# Substitutions in a nanobody against a Nautiliaceae protein

The target was a dinitrogenase iron-molybdenum cofactor biosynthesis domain-containing protein from Nautiliaceae.

Target sequence: MKIVITSNGEFIGSKFCPHFEECKYLIVYDTKTKLYGARKSPSFNTKNILTLTKFLKQIYIKNIITGKKINDKFFKVFIPTKKDITVEEAIIDFLESYNF

Starting nanobody, numbered sequentially along the chain: QVQLVESGGGLVQPGGSLRLSCVASGFTLSESTIYAMGWFRQAPGKEREGLSRIGLRRGGRTSYSDSVKGRFTISRDNAKNTVYLQMNSLKPEDTAVYYCARLDYFKSPGNPYDYWGQGTQVTVSS

Backbone model:
Amino acid sequence: MKIVITSNGEFIGSKFCPHFEECKYLIVYDTKTKLYGARKSPSFNTKNILTLTKFLKQIYIKNIITGKKINDKFFKVFIPTKKDITVEEAIIDFLESYNF
Amino acid sequence: QVQLVESGGGLVQPGGSLRLSCVASGFTLSESTIYAMGWFRQAPGKEREGLSRIGLRRGGRTSYSDSVKGRFTISRDNAKNTVYLQMNSLKPEDTAVYYCARLDYFKSPGNPYDYWGQGTQVTVSS
Repeated sequence: MKIVITSNGEFIGSKFCPHFEECKYLIVYDTKTKLYGARKSPSFNTKNILTLTKFLKQIYIKNIITGKKINDKFFKVFIPTKKDITVEEAIIDFLESYNF
Repeated sequence: QVQLVESGGGLVQPGGSLRLSCVASGFTLSESTIYAMGWFRQAPGKEREGLSRIGLRRGGRTSYSDSVKGRFTISRDNAKNTVYLQMNSLKPEDTAVYYCARLDYFKSPGNPYDYWGQGTQVTVSS
């Protein structure tokens, strides 16, 4: 499945950004292939949450790793246990939450 | 090179306990944020079954299969570079060869468990 992680930078070694619509970058990670890509967040300049949620729906991303709940039934949000972490650590926290 | 060596298996009566050890070499558990360690078992004529997993990062999660939850406990000792499986309330159906393995969350393609131990036999019988 594909997930989006809110980030301060373009790499999985970059700092996780807990501020959903205010993040500079979105990391798109595929849990099956373990490949990722980065893009600038469409909401970075405006800080408008609807700009970001509309974008994620258009690309059909339901699973989000960020620092707050999103009031929209379309999304499944995972909030990492710690916020002062890398994107990589946030992904690992998410993967560790699954059973066998 | 990376090696995993299990020990602590043997013959035990039903209701008994055993503690398995998995000693790692070639990497350091405490410096291995992208890895986890898992315990598996395989009984004759059956497929290999995943039992438990521990994330190696600080604050890494533990998880258990339904078949062993509440009876088995995974833990680690970073100073000894060792992962443990404490097995309590053992039953005849727990009889199997037990393996430890290393998970690489970011290794692709193929099997996410990249290194396996040789296995240790556990026999639960009267």

All structures and binding effects here are model predictions, not experimental findings.

## Ile34Ser + Arg57Leu

With Ile34Ser + Arg57Leu, predicted affinity fell relative to the parent, the starting nanobody. Ile34 in CDR1 had rested on the target's helical Glu88 and Ile92, while Arg57 in CDR2 formed salt bridges with target Asp93 and Glu96. Leucine could not pair with those acids, a plausible cost, although the variant gave no reliable pose.

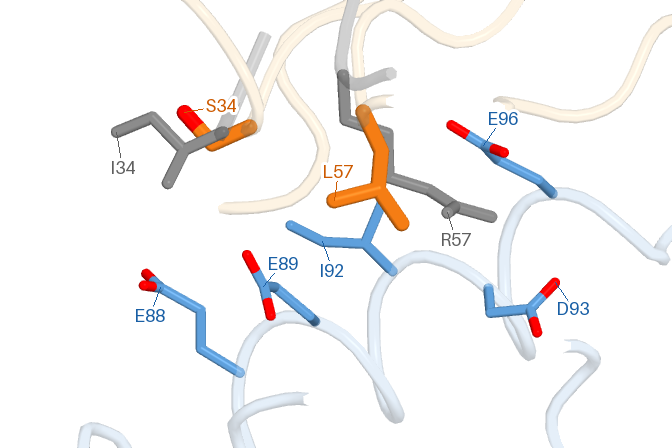
Arg57Leu and Ile34Ser near target Glu88, Ile92, Asp93 and Glu96, with old side chains gray, new ones orange and target residues blue. In every panel, a dashed line is a polar contact in that particular model; the discussion ignores those that don't recur across predictions.

## Arg53Leu + Ser108Glu

Versus the parent, Arg53Leu + Ser108Glu was predicted to be the weaker binder. Arg53 in CDR2 had hydrogen-bonded to the target's Tyr98 backbone, and Ser108 in CDR3 to its Thr33 backbone. The new complex was uncertain, but neither replacement side chain would normally donate such a bond.

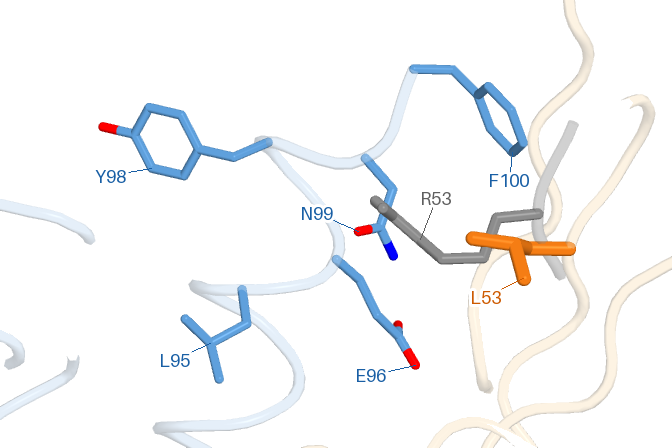
Arg53Leu beside target Leu95, Tyr98 and Phe100.

## Gly60Ile + Phe106Val

Modelled binding by Gly60Ile + Phe106Val trailed the parent's. Gly60 in CDR2 had only grazed the target, whereas Phe106 in CDR3 covered a largely hydrophobic patch of target Ile12, Tyr29, Glu88, Ile91 and Ile92. Valine may have been too small for it, though no dependable pose showed this.

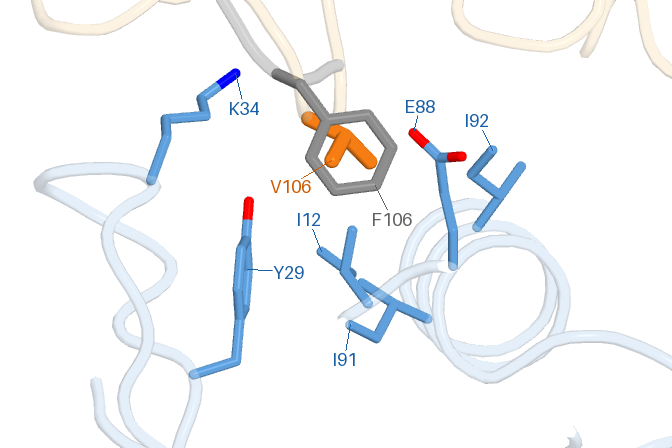
Phe106Val among target Ile12, Tyr29, Ile91 and Ile92.

## Lys107Asp + Ser108Asn

Computationally, the design carrying Lys107Asp + Ser108Asn bound less well than the parent. Both CDR3 positions had bordered target Lys34, Ser108 closely and Lys107 marginally. The variant could not be placed confidently, and those contacts did not explain the decline.

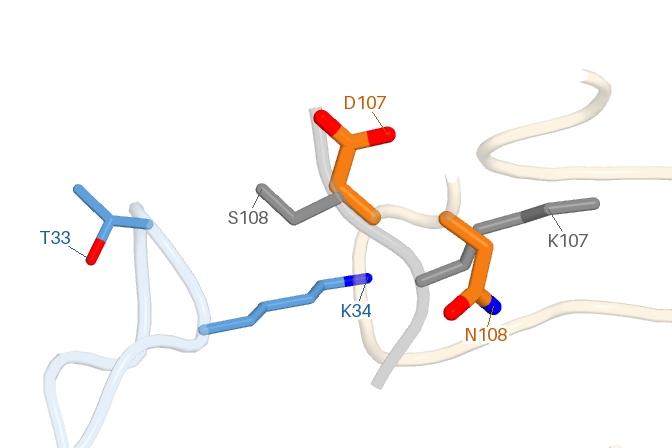
Lys107Asp and Ser108Asn, laid onto the parent's pose, near target Thr33 and Lys34.

## Ile34His + Gly60Arg

With Ile34His + Gly60Arg, computed affinity dropped. Histidine replaced the aliphatic side chain against target Glu88 and Ile92, and arginine added charge near target Glu96. Bulk or lost glycine flexibility may have outweighed any attraction, but the geometry remained unresolved.

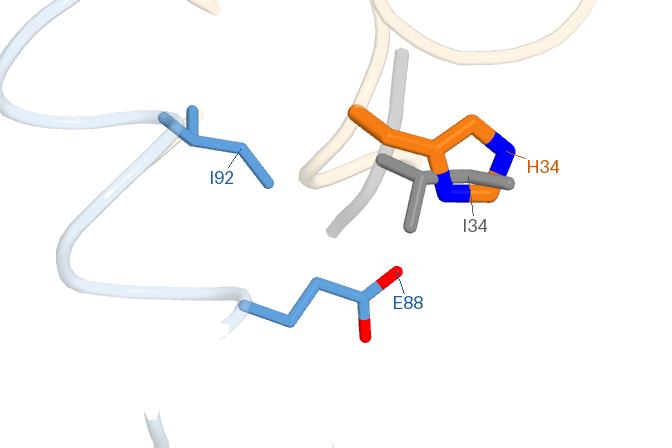
Ile34His beside target Glu88 and Ile92.

## Arg53Trp + Phe106Trp + Tyr113Arg

Against the parent, Arg53Trp + Phe106Trp + Tyr113Arg was predicted to be the stronger binder, and it became the new parent. Trp53 gave up the backbone hydrogen bond and lay against target Leu95 and Phe100, while Trp106 met the same residues as phenylalanine. In CDR3, Tyr113 had brushed target Phe100; Arg113 made no lasting contact.

Elsewhere, the binder's Ser63 and Lys107 gained hydrogen bonds to the backbones of target Glu96 and Lys34, respectively, and its Tyr105 lost one to Lys34. These changes did not single out any one substitution.

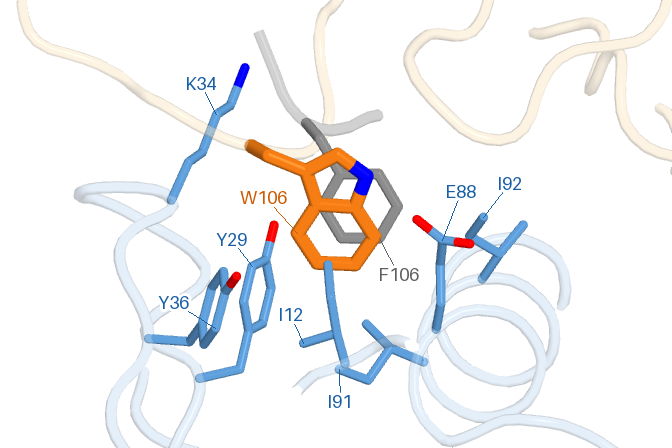
Phe106Trp among target Ile12, Tyr29, Glu88, Ile91 and Ile92.

## Arg61Glu + Trp106Lys

Predicted binding by Arg61Glu + Trp106Lys lagged far behind the new parent's. Arg61 in CDR2 had formed a salt bridge with target Asp93 and leaned on Glu96. No convincing pose emerged, but glutamate presumably repelled those acids, while lysine brought charge to the hydrophobic patch.

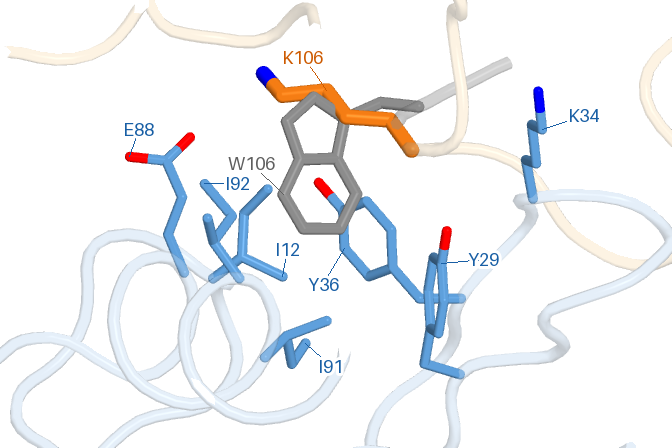
Trp106Lys, laid onto the parent's pose, near target Ile12, Tyr29, Ile91 and Ile92.

## Tyr105Met + Trp106His + Asp114Glu

In the calculations, Tyr105Met + Trp106His + Asp114Glu bound much less favorably than the parent. Within CDR3, Tyr105 had covered target Ile92 and Leu95, Trp106 had occupied the patch, and Asp114 had paired with target Lys34. Glutamate kept the charge, so poorer aromatic packing seemed a likelier cause, though the model was too uncertain to tell.

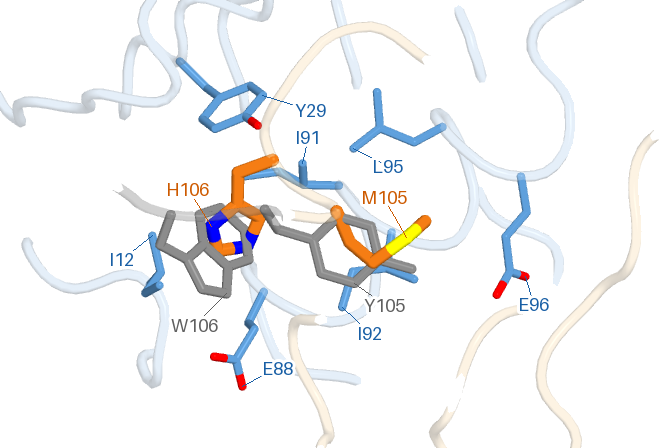
Trp106His and Tyr105Met, laid onto the parent's pose, near target Tyr29, Ile92 and Leu95.

## Gly59Asp + Trp106Tyr + Lys107Asn

With Gly59Asp + Trp106Tyr + Lys107Asn, expected affinity fell sharply. Gly59 in CDR2 had skimmed target Glu96, and Lys107 had lain along target Lys34 and Leu35. Without a trustworthy pose, repulsion by aspartate, a hydroxyl in the hydrophobic patch and asparagine's shorter reach all remained possible causes.

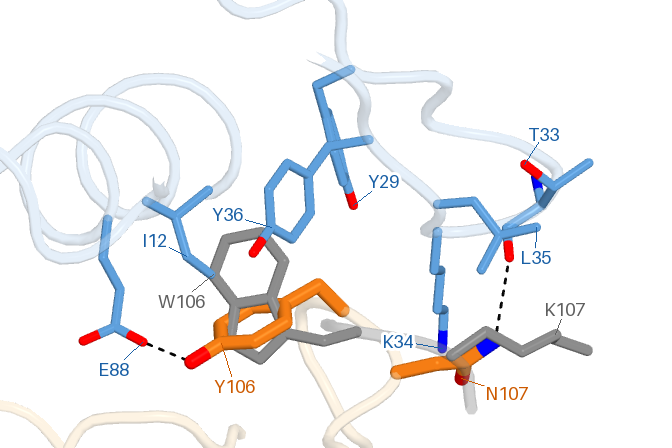
Trp106Tyr and Lys107Asn near target Ile12, Tyr29, Lys34 and Leu35.

## Ile34Ser + Trp53Arg

Versus the parent, Ile34Ser + Trp53Arg was the stronger binder in the model and was carried forward. The restored Arg53 kept contact with target Phe100 and hydrogen-bonded to the target's Leu95 backbone. Binder position 34 had no persistent contact before or after, so that bond was a plausible but unisolated explanation.

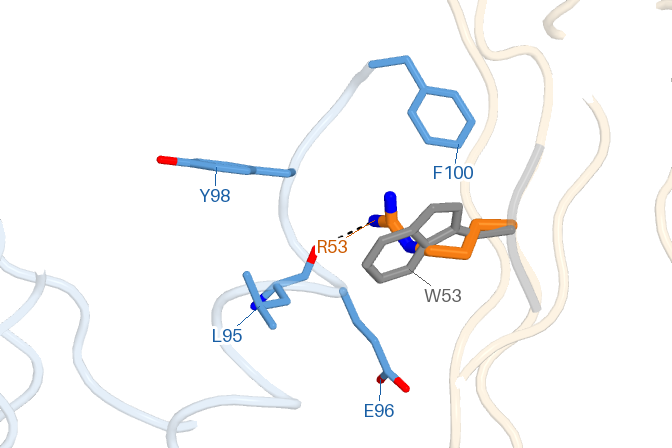
Trp53Arg beside target Leu95, Tyr98 and Phe100.

## Tyr35Ala + Trp106Phe

Computed binding by Tyr35Ala + Trp106Phe surpassed the parent's, making this design the next parent. Phe106 touched the same patch as tryptophan, and neither residue at CDR1 position 35 engaged the target steadily. The binder's Ser34 replaced its Thr33 in hydrogen-bonding to target Glu88, and Tyr105 gained a bond to target Glu96, although Arg61 lost one to the target's Asp93 backbone. The smaller side chains may have let the loops settle differently.

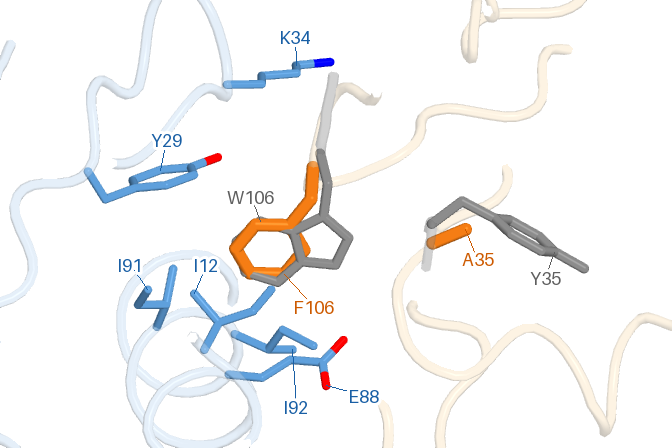
Trp106Phe and Tyr35Ala with target Ile12, Tyr29, Glu88 and Ile92.

## Arg57Leu + Arg113Tyr

Computationally, the design carrying Arg57Leu + Arg113Tyr bound far less well than the parent. Leucine removed the charge that had paired with target Glu96, and no credible pose remained. Arg113 had lacked a steady partner, so contacts could not explain any share it had in the loss.

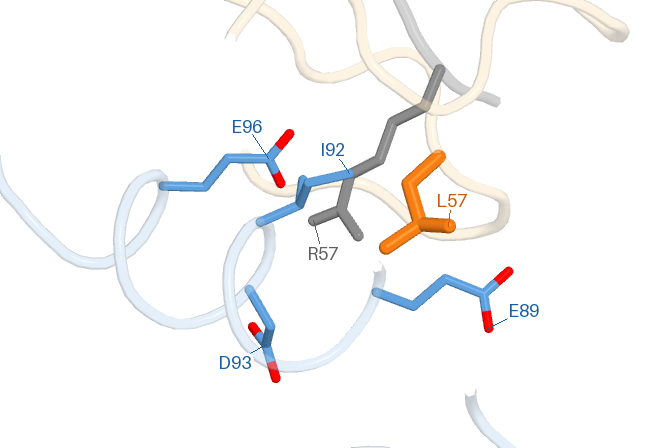
Arg57Leu near target Ile92, Asp93 and Glu96.

## Tyr105Lys + Phe106Met

With Tyr105Lys + Phe106Met, predicted affinity dropped steeply. Tyr105 had spanned target Ile92, Leu95 and Glu96, beside Phe106 on the patch. The variant's placement was doubtful, but flexible chains probably covered this surface less well than two rings.

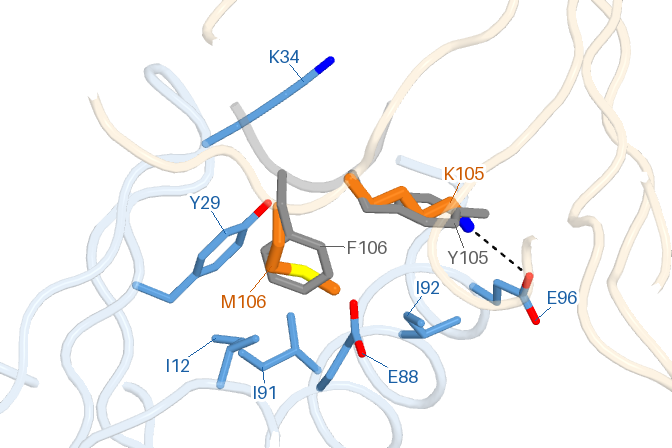
Phe106Met and Tyr105Lys near target Tyr29, Ile91, Ile92 and Glu96.

## Arg57Leu + Lys107Glu

Compared with the parent, Arg57Leu + Lys107Glu was modelled as the weaker binder. Leu57 still touched target Ile92 but lost the salt bridge to Glu96. Glu107 preserved the backbone hydrogen bond with target Lys34 and the packing against Lys34 and Leu35. The missing bridge was the visible cost, though the charge reversal may have contributed.

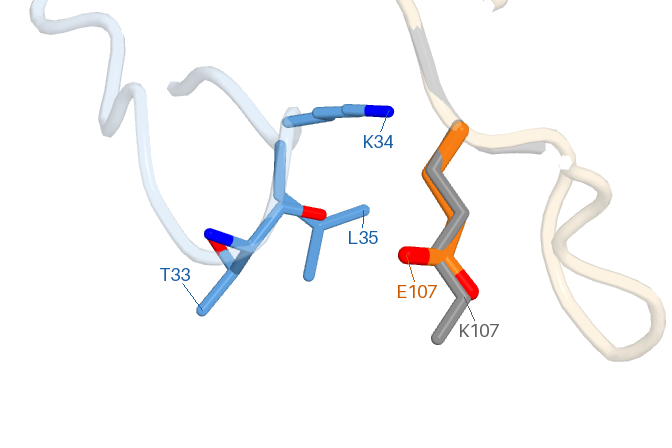
Lys107Glu beside target Thr33, Lys34 and Leu35.

## Gly55Asn + Asp114Lys

Predicted binding by Gly55Asn + Asp114Lys fell far short of the parent's. Asn55 in CDR2 hydrogen-bonded to target Glu96, which glycine had scarcely reached. However, target Lys34 lost both its salt bridge to binder position 114 and its hydrogen bond to the binder's Asp104 backbone. Those losses may have outweighed the new bond.

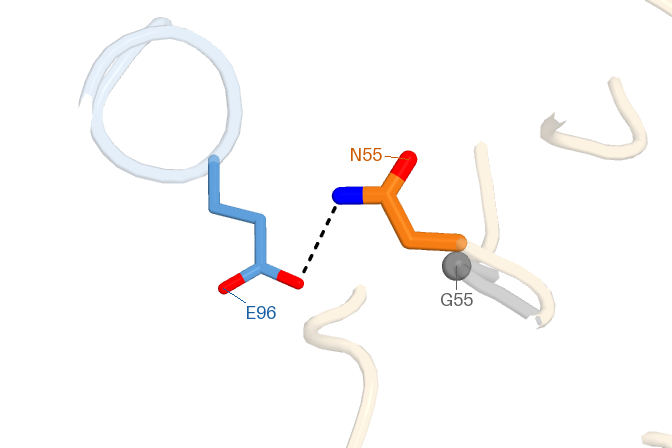
Gly55Asn beside target Glu96.

## Arg61His + Phe106Trp

In the model, Arg61His + Phe106Trp bound much more weakly than the parent. His61 kept the contacts with target Glu96 but lost the salt bridge to Asp93. Trp106 retained the patch and added a hydrogen bond to target Glu88. The broken bridge was the likelier culprit, although tryptophan's bulk could also have mattered.

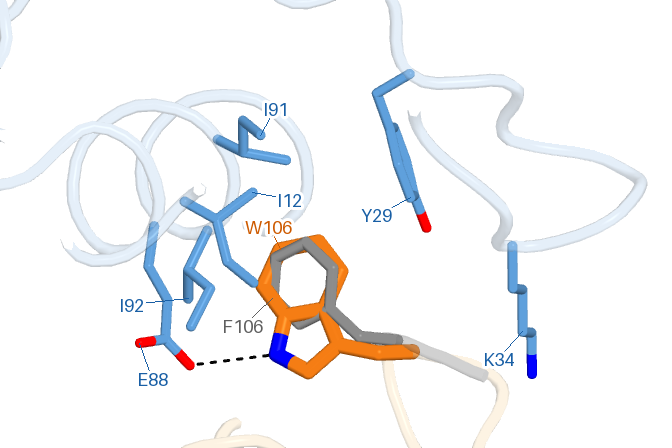
Phe106Trp among target Ile12, Tyr29, Glu88 and Ile92.

## Arg53Tyr + Tyr105His

With Arg53Tyr + Tyr105His, computed affinity declined. Tyr53 stayed against target Phe100 without arginine's hydrogen bond to the Tyr98 backbone. His105 still met target Ile92 and Leu95 but no longer reached Glu96. Much of the packing survived, suggesting that the polar contacts mattered too.

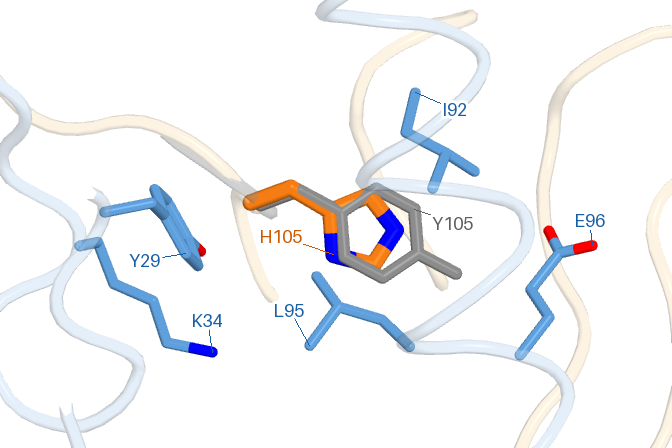
Tyr105His near target Tyr29, Ile92, Leu95 and Glu96.

## Ile34Ser + Tyr35Ala + Tyr113Arg

The best design overall was the parent left after Tyr35Ala + Trp106Phe. It differed from the start by Ile34Ser + Tyr35Ala + Tyr113Arg and was predicted to bind far better, with moderate confidence in its interface.

Final sequence: QVQLVESGGGLVQPGGSLRLSCVASGFTLSESTSAAMGWFRQAPGKEREGLSRIGLRRGGRTSYSDSVKGRFTISRDNAKNTVYLQMNSLKPEDTAVYYCARLDYFKSPGNPRDYWGQGTQVTVSS

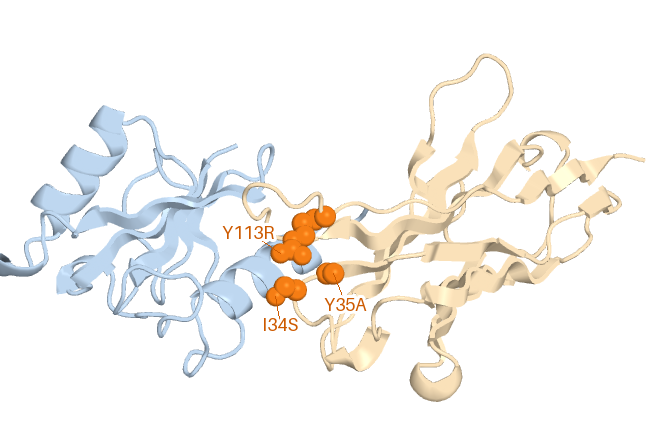
The final complex, with the target pale blue, the binder pale orange and its Ser34, Ala35 and Arg113 side chains as orange spheres.

The predictions favored an aromatic pair in CDR3: Phe106 on the hydrophobic patch, and Tyr105 across target Ile92 and Leu95 with a hydrogen bond to Glu96. Around it they favored complementary charges, with Arg57 and Arg61 facing target Glu96 and Asp93, and Asp114 facing target Lys34. Arg53 combined packing against target Phe100 with a hydrogen bond to the target's backbone, while Lys107 lay along the target's Lys34 strand.

Small residues at binder positions 34 and 35 and arginine at 113 were favored together, although only Ser34 made a steady contact. Because substitutions always came in groups, individual preferences remained inferences. The predictions disfavored designs that put small, flexible or more polar residues at 105 and 106, removed the CDR2 arginines, placed acids near the target's acidic helix or reversed the charge at 114.